Engineer: The target is a GGDEF domain-containing protein from Clostridium, possibly just one domain of it: MHFLCDIDDFKNVNDKYGHECGDMILEKIANIIQKLVEGIGYAARWGGEEILILSENKYIDAYVLGEQIRKKIEDAAFSYEGEVISITITIGIGEVKDFLTREAILIADKNLYIGKRNGKNIVIK

The starting binder is a nanobody, numbered sequentially along its chain: QVQLVESGGGLVQAGGSLRLSCAASGSLSNSVGMGWYRQAPGKQRELVAAIRLLDRLYYADSVKGRFTLSRDNAKNTVYLQMNSLKPEDTAVYYCNVIIHRFYWGQGTQVTVSS

A model of the two together, with the target as the first chain:
């Protein structure tokens, strides 16, 4: 299962609080995700505001894991210079029957786009 | 499966240049991304530059305009040209390739002296 995550309205965070704040938020989100997938998958930053998650685990439903990640970040308290910042993410899931990782990532990217158009802060499978 | 060998690190004075190379032992035809991460002592590993799916390029703000990522498909090799190096660029640099999982090189040390 493959997940492509994008931080909602991240440009607004950078514009309001500066890029140092945005970098702190990215780092914290990446750490939250890494802990959630520890032992069942791998996560790494892939772009300016994107995180790629790869999991070969077959015992957890991909949508269930995606919702756990989304909810954990929604409930997390992010603070910068005394202000609490609310952050959400949108997640696209890609699953294929074989080892075509490229195809799975393209499906995840398409689903991420759908989630962004459907209000953000959502998991699309 | 895929082994990654970094080279080109070393000691250089501030303002100098280095070119890192990452040679892959297997085919990269199914890769969804290739790039370079770095980790300074006591810090987390950070993404420096990447070639993403559909050949889209990413550079960290701290290296934009100074670093250039390129690839040679015939040689299965990824390069990072590092110009105008600063002491803050001192780190172990890791090549990364993503296929069905994350593949990492062993790292190459870059040390920039003032």
């Amino acid at each position: 299962m493959h997940f492509l995550c994008d931080i909602d309205d991240f440009k607004n965070v950078n514009d309001k609080y500066g890029h140092e704040c945005g970098d702190m938020i990215l780092e914290k989100i990446a750490n939250i995700i890494q802990k959630l997938v520890e032992g069942i998958g791998y996560a790494a930053r892939w772009g300016g505001e994107e995180i790629l998650i790869l999991s070969e685990n077959k015992y957890i439903d991909a949508y269930v894991l995606g919702e756990q990640i989304r909810k954990k970040i929604e409930d997390a308290a992010f603070s910068y210079e005394g202000e609490v910042i609310s952050i959400t993410i949108t997640i696209g899931i890609g699953e294929v029957k074989d080892f075509l990782t490229r195809e799975a990532i393209l499906i995840a990217d398409k689903n991420l786009y759908i989630g962004k158009r459907n209000g953000k802060n959502i998991v699309i499978k | 499966q895929v082994q990654l060998v970094e080279s080109g690190g070393g000691l250089v004075q501030a303002g100098g240049s280095l070119r890192l190379s990452c040679a892959a032992s297997g085919s990269l035809s199914n890769s969804v991304g290739m790039g370079w991460y770095r980790q300074a002592p006591g810090k987390q590993r950070e993404l420096v530059a990447a070639i993403r799916l559909l050949d889209r390029l990413y550079y960290a703000d701290s290296v934009k305009g100074r670093f250039t990522l390129s690839r040679d498909n015939a040689k299965n090799t990824v390069y990072l040209q590092m110009n105008s190096l600063k002491p803050e660029d001192t780190a172990v640099y890791y090549c990364n390739v993503i296929i069905h999982r994350f593949y990492w090189g062993q790292g190459t040390q870059v040390t920039v002296s003032s």

What does the site look like?

Analyst: It spans target strands carrying Tyr42, Ala44, Leu52 and Leu54, a loop from Trp46 to Gly48, and a helix bearing Arg102, Ile105 and Leu106. All structures and binding effects here are computed predictions, not laboratory measurements. Each round edits the best binder so far, the template.

Engineer: Is complex formation favoured by leucine 53 to tyrosine, tyrosine 58 to histidine and phenylalanine 102 to tyrosine?

Analyst: Strongly disfavoured, in the prediction. Originally, CDR2's Leu53 rests on the target helix and Tyr58 on its glycine loop, while CDR3's Phe102 covers the strands. The variant has no reliable placement, so no single edit can be blamed.

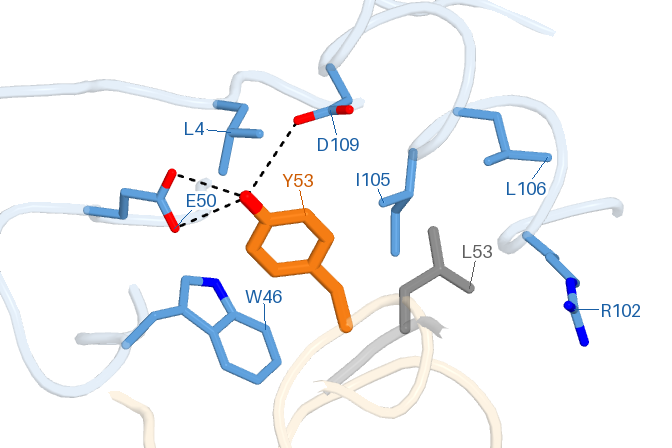
Leucine 53 to tyrosine near target Arg102, Ile105 and Leu106, with the old side chain gray, the new one orange and target residues blue. In every panel, a dashed line is a polar contact in that particular model; only those that persist from model to model count as bonds in the text.

Engineer: Tighter or looser binding after isoleucine 99 to methionine?

Analyst: Neither, really, as modelled, so the template stays. This CDR3 residue grazes target Thr101 before and target Leu54 after, probably too lightly to matter.

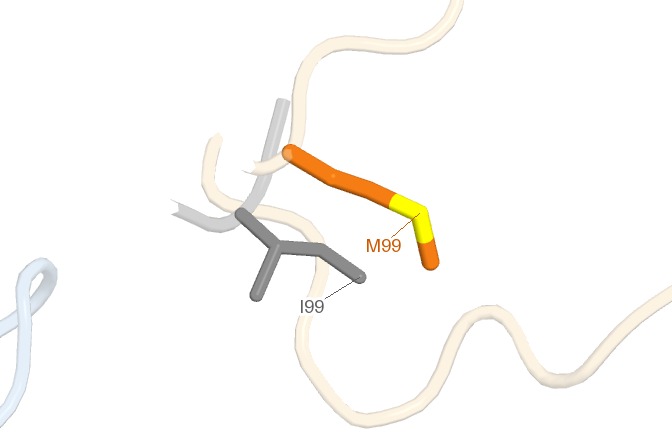
Isoleucine 99 to methionine, with no target residue close enough to draw.

Engineer: Would methionine 34 to glutamate with isoleucine 98 to arginine make a stronger or weaker candidate?

Analyst: Far weaker, the predictions suggest, with no dependable complex. CDR1's Met34 has no lasting target contact, while CDR3's Ile98 lies against target Trp46 and Leu52. Charge could be costly against that greasy surface or within the nanobody's fold.

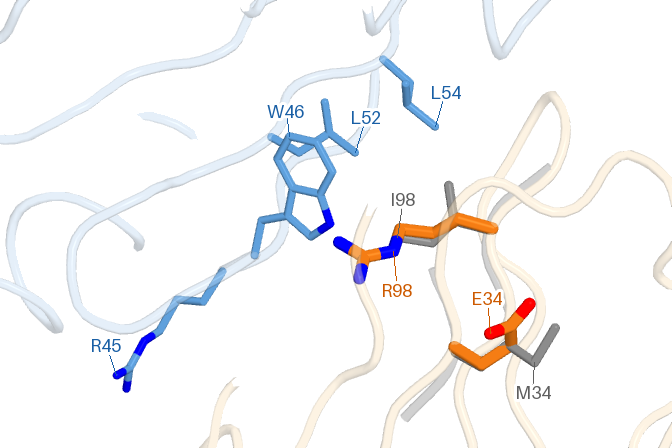
Isoleucine 98 to arginine and methionine 34 to glutamate, with target Trp46 and Leu52.

Engineer: Do isoleucine 98 to alanine, isoleucine 99 to methionine and histidine 100 to asparagine weaken the interaction?

Analyst: No, it is predicted to tighten, and this becomes the template. Ala98 keeps target Trp46 but leaves Leu52, and binder Phe102 now reaches Trp46 too. Met99 remains marginal. Where His100 only brushes the target, Asn100 packs against its Glu56 and forms a hydrogen bond. An amide suits that carboxylate, though the credit belongs to the set.

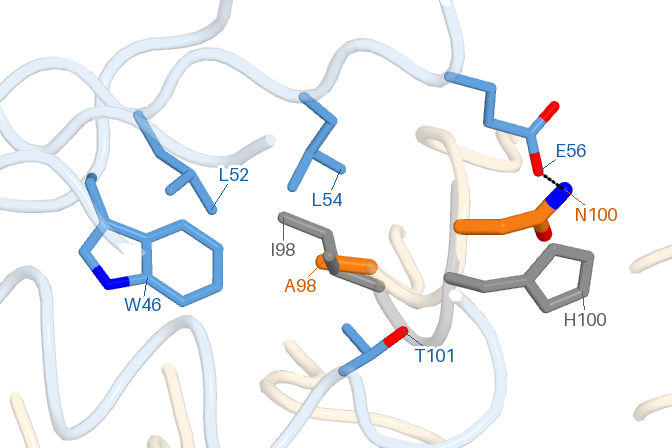
Isoleucine 98 to alanine and histidine 100 to asparagine, with target Trp46, Leu52 and Glu56.

Engineer: Does serine 29 to glycine reduce the binder's hold?

Analyst: No, the computed hold is about the same, and the template keeps serine. Either residue at this CDR1 position just skims target Arg102, so the hydroxyl seems dispensable.

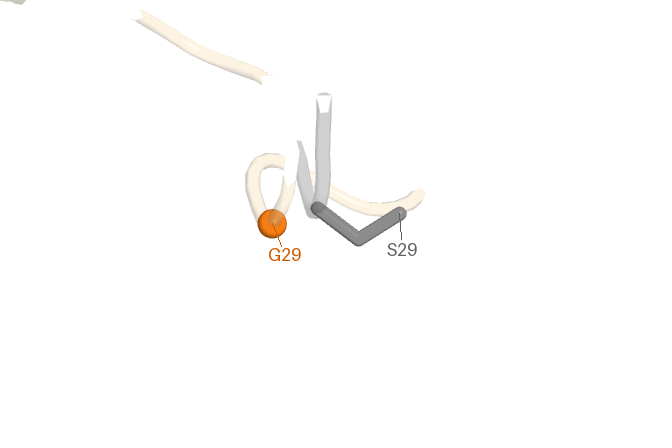
Serine 29 to glycine, with no target residue in drawing range.

Engineer: Is complex formation favoured by leucine 54 to methionine with asparagine 96 to alanine?

Analyst: Favoured, by prediction, and both enter the template. CDR2's Leu54 touches target Leu106, but Met54 has no steady partner, nor does position 96 before or after. Binder Asn30 gains hydrogen bonds to target Phe99 and Thr101, while binder Arg56 loses its salt bridge to target Asp109. The benefit may be indirect.

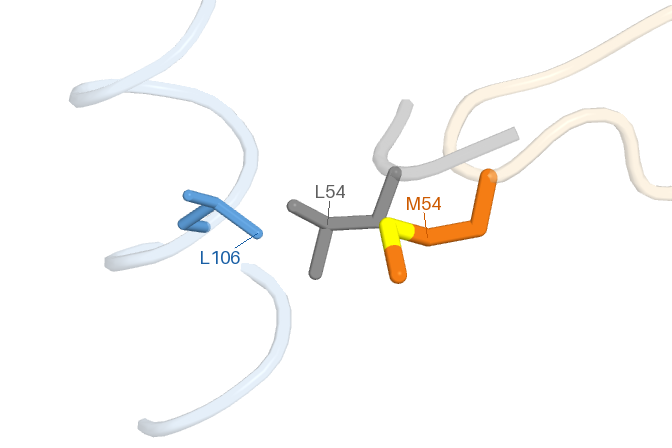
Leucine 54 to methionine, with target Leu106.

Engineer: Tighter or looser after leucine 53 to phenylalanine and asparagine 100 to aspartate?

Analyst: Looser, as modelled, so neither is kept. Phe53 retains target Ile105 and Leu106 and adds Leu4 and Asp109. However, Asp100 replaces the hydrogen bond to target Glu56 with a neighbouring negative charge. Repulsion is a plausible cause, although the larger ring may contribute.

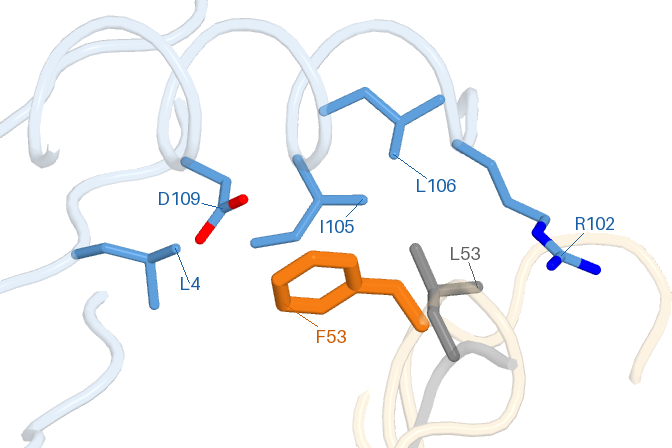
Leucine 53 to phenylalanine, with target Leu4, Ile105, Leu106 and Asp109.

Engineer: Would leucine 53 to lysine with arginine 101 to serine be a stronger or weaker candidate?

Analyst: Much weaker, it seems from the model. Lys53 keeps target Ile105 but loses Leu106, and brings positive charge to a greasy patch near target Arg102. In CDR3, Arg101 lies against target Glu56, whereas Ser101 touches Tyr42 instead. Losing a positive charge beside that glutamate could also hurt.

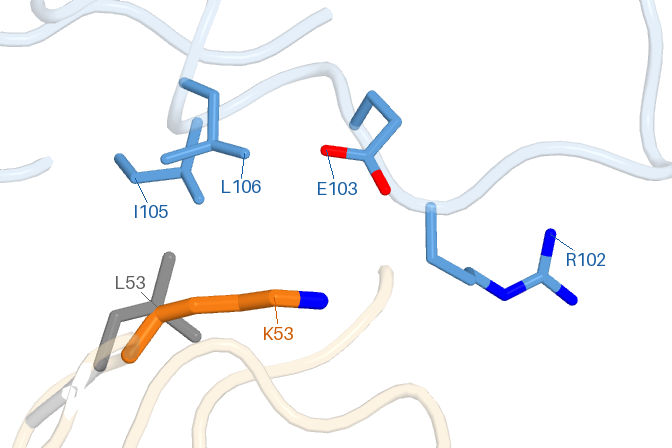
Leucine 53 to lysine, with target Arg102, Ile105 and Leu106.

Engineer: Does isoleucine 51 to tyrosine weaken the interaction?

Analyst: No, the modelled interaction tightens, and Tyr51 joins the template. Neither side chain at this CDR2 position steadily touches the target. Framework Gln44 gains a hydrogen bond to the backbone of target Glu27, perhaps through a shift in seating, but local contacts don't explain the gain.

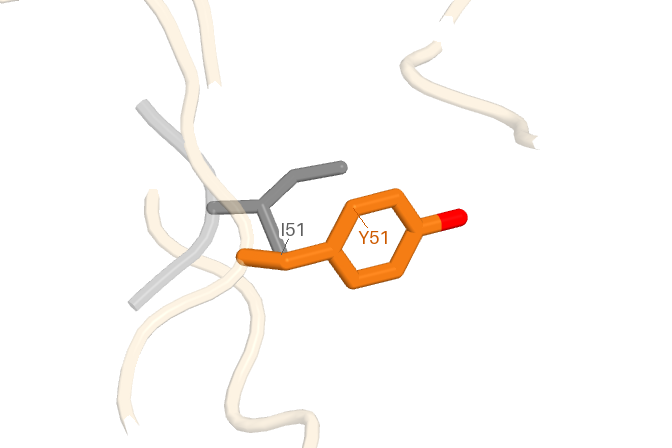
Isoleucine 51 to tyrosine, with no target residue near enough to show.

Engineer: Does phenylalanine 102 to histidine reduce the hold?

Analyst: Yes, the predicted hold is greatly reduced. Phe102 nestles among target Tyr42, Ala44, Leu52 and Leu54, and with histidine no credible pose emerges. This lone edit suggests that the patch needs a nonpolar ring, and that a smaller, polar one is a poor substitute.

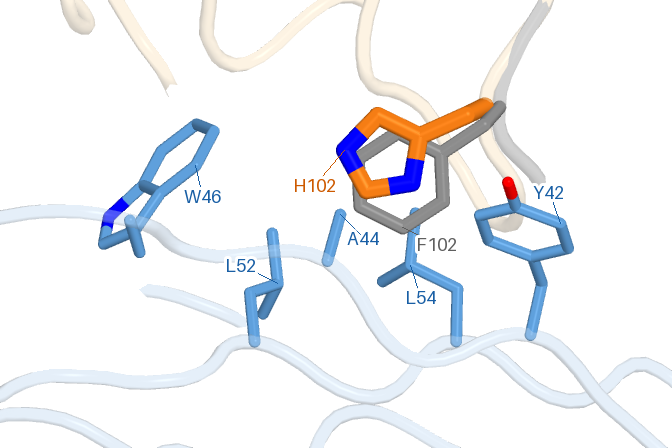
Phenylalanine 102 to histidine, laid onto the earlier design's pose, with target Tyr42, Ala44, Leu52 and Leu54.

Engineer: Is complex formation favoured by tyrosine 58 to arginine?

Analyst: Heavily disfavoured, computationally. Tyr58 lies on target Gly47, while arginine only grazes Gly47 and Gly48. Framework Leu47 also loses target Trp46. Glycines leave their backbone exposed, and a broad ring probably covers it better than a flexible, charged chain.

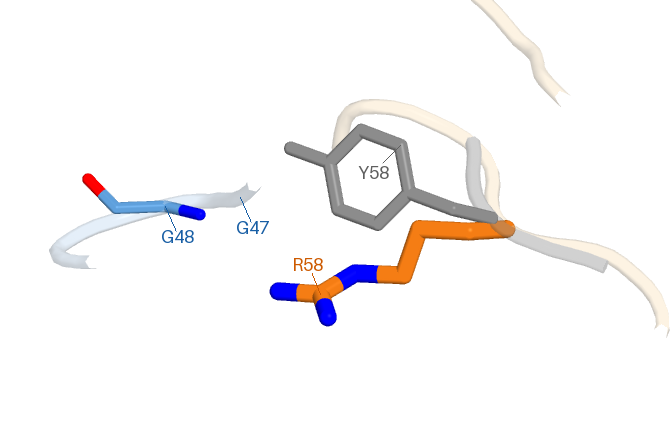
Tyrosine 58 to arginine, with target Gly47 and Gly48.

Engineer: Tighter or looser after leucine 53 to isoleucine and arginine 101 to serine?

Analyst: Far looser, in the prediction. Ile53 keeps leucine's partners, target Arg102, Ile105 and Leu106, while Ser101 again trades target Glu56 for Tyr42. Hydrogen bonds from binder Asn30, Gln44 and Met99 disappear. Serine is common to both poor pairings, which makes it a suspect, but it is not tested alone.

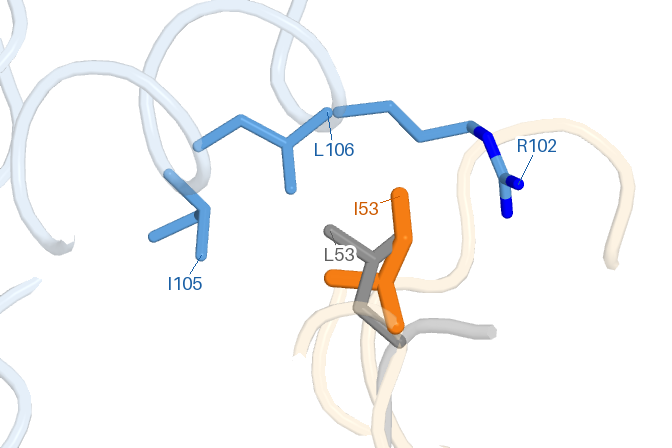
Leucine 53 to isoleucine, with target Arg102, Ile105 and Leu106.

Engineer: Would tyrosine 58 to lysine make a stronger or weaker candidate?

Analyst: Much weaker, by the calculations. Lysine scarcely reaches target Gly47, where the ring rests. Binder Leu47 loses target Trp46, and binder Leu53 loses target Ile105. As with arginine, this suggests that the ring helps seat its neighbours.

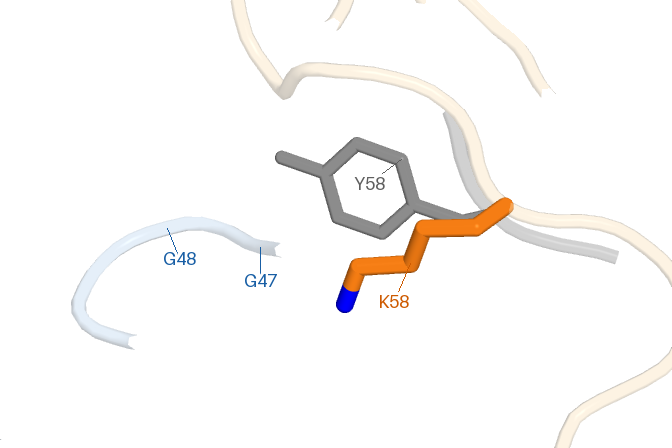
Tyrosine 58 to lysine, with target Gly47 and Gly48.

Engineer: Does serine 29 to tyrosine weaken the interaction?

Analyst: Yes, it is expected to, so serine stays. Tyrosine gives up the faint touch on target Arg102 and finds no stable replacement. CDR3 gains some packing, but binder Asn30, Gln44 and Met99 lose hydrogen bonds. Since glycine is tolerated, bulk may be disturbing the loop.

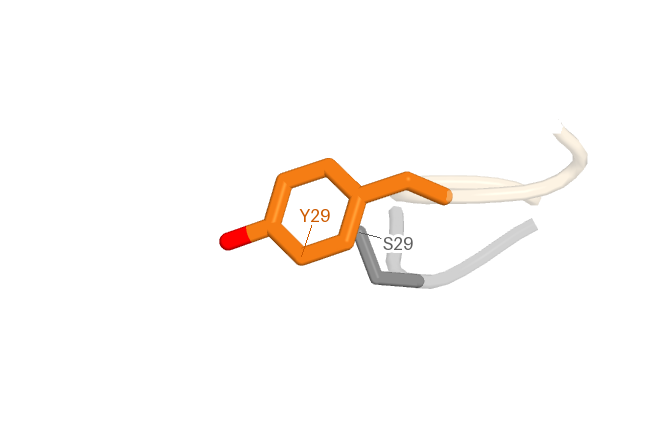
Serine 29 to tyrosine, with no target residue close enough to appear.

Engineer: Does serine 31 to isoleucine reduce the hold?

Analyst: No, the computed hold becomes firmer, and the template takes Ile31. CDR1's Ser31 has a backbone hydrogen bond to target Arg102, whereas isoleucine makes no persistent contact. That arginine now forms a hydrogen bond with binder Leu53's backbone and a salt bridge with binder Asp55. The exchange may outweigh losses at binder Asn30 and Ala98.

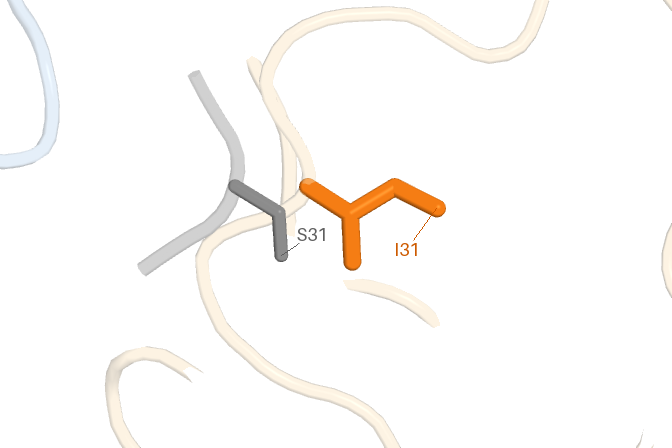
Serine 31 to isoleucine, with no target residue within drawing distance.

Engineer: Is complex formation favoured by asparagine 30 to valine, arginine 52 to methionine and phenylalanine 102 to tryptophan?

Analyst: Strongly disfavoured, as modelled, so the template stands. Val30 gains packing on target Arg102. Trp102 keeps most of phenylalanine's partners, adding target Trp46 and a hydrogen bond to target Leu52's backbone. Met52 still touches target Trp46, but lacks arginine's hydrogen bond to that backbone and its salt bridge to target Glu50. Binder Asp55 and Arg56 lose their salt bridges too. Extra packing apparently cannot replace these polar links, though the edits aren't separated.

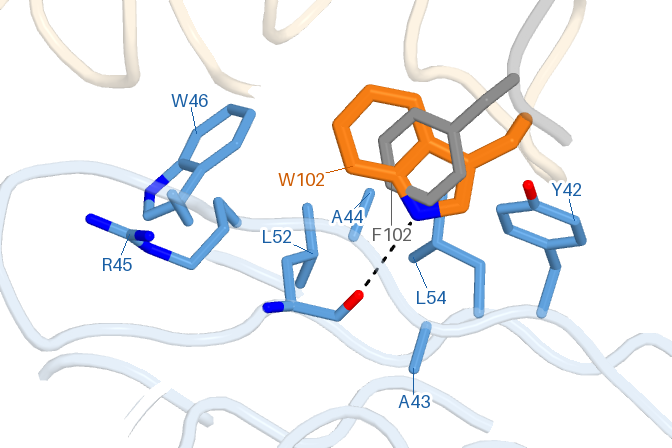
Phenylalanine 102 to tryptophan, with target Tyr42, Trp46, Leu52 and Leu54.

Engineer: Which design comes out best?

Analyst: The one carrying Ile31, Tyr51, Met54, Ala96, Ala98, Met99 and Asn100. It is predicted to bind far better than the start, with a confidently modelled interface: QVQLVESGGGLVQAGGSLRLSCAASGSLSNIVGMGWYRQAPGKQRELVAAYRLMDRLYYADSVKGRFTLSRDNAKNTVYLQMNSLKPEDTAVYYCAVAMNRFYWGQGTQVTVSS

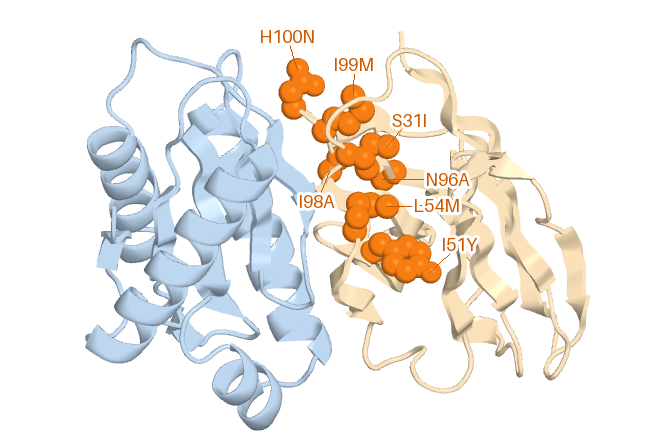
The final complex, with the target pale blue, the binder pale orange and side chains that differ from the start as orange spheres.

Engineer: What does this target want from a binder?

Analyst: The predictions favour a nonpolar ring, Phe102, on the target's strands and a broad ring, Tyr58, on its glycine loop. Single edits support both. Binder Val32 and Leu53 supply hydrophobic packing on the target helix, while framework Tyr37 and Leu47 meet target Arg45 and Trp46.

Around that core, they favour complementary polar groups: binder Arg52 with target Glu50, binder Asp55 with target Arg102, binder Arg56 with target Asp109, and binder Asn100 with target Glu56. Positions with little direct contact, such as 31 and 51, can help, apparently indirectly.

They argue against histidine at binder position 102, long positive chains at 58 and bulk at 29. Less certainly, because those edits come in groups, they discourage charge at 53 or 98, an acid at 100, and removing the arginines at 52 and 101.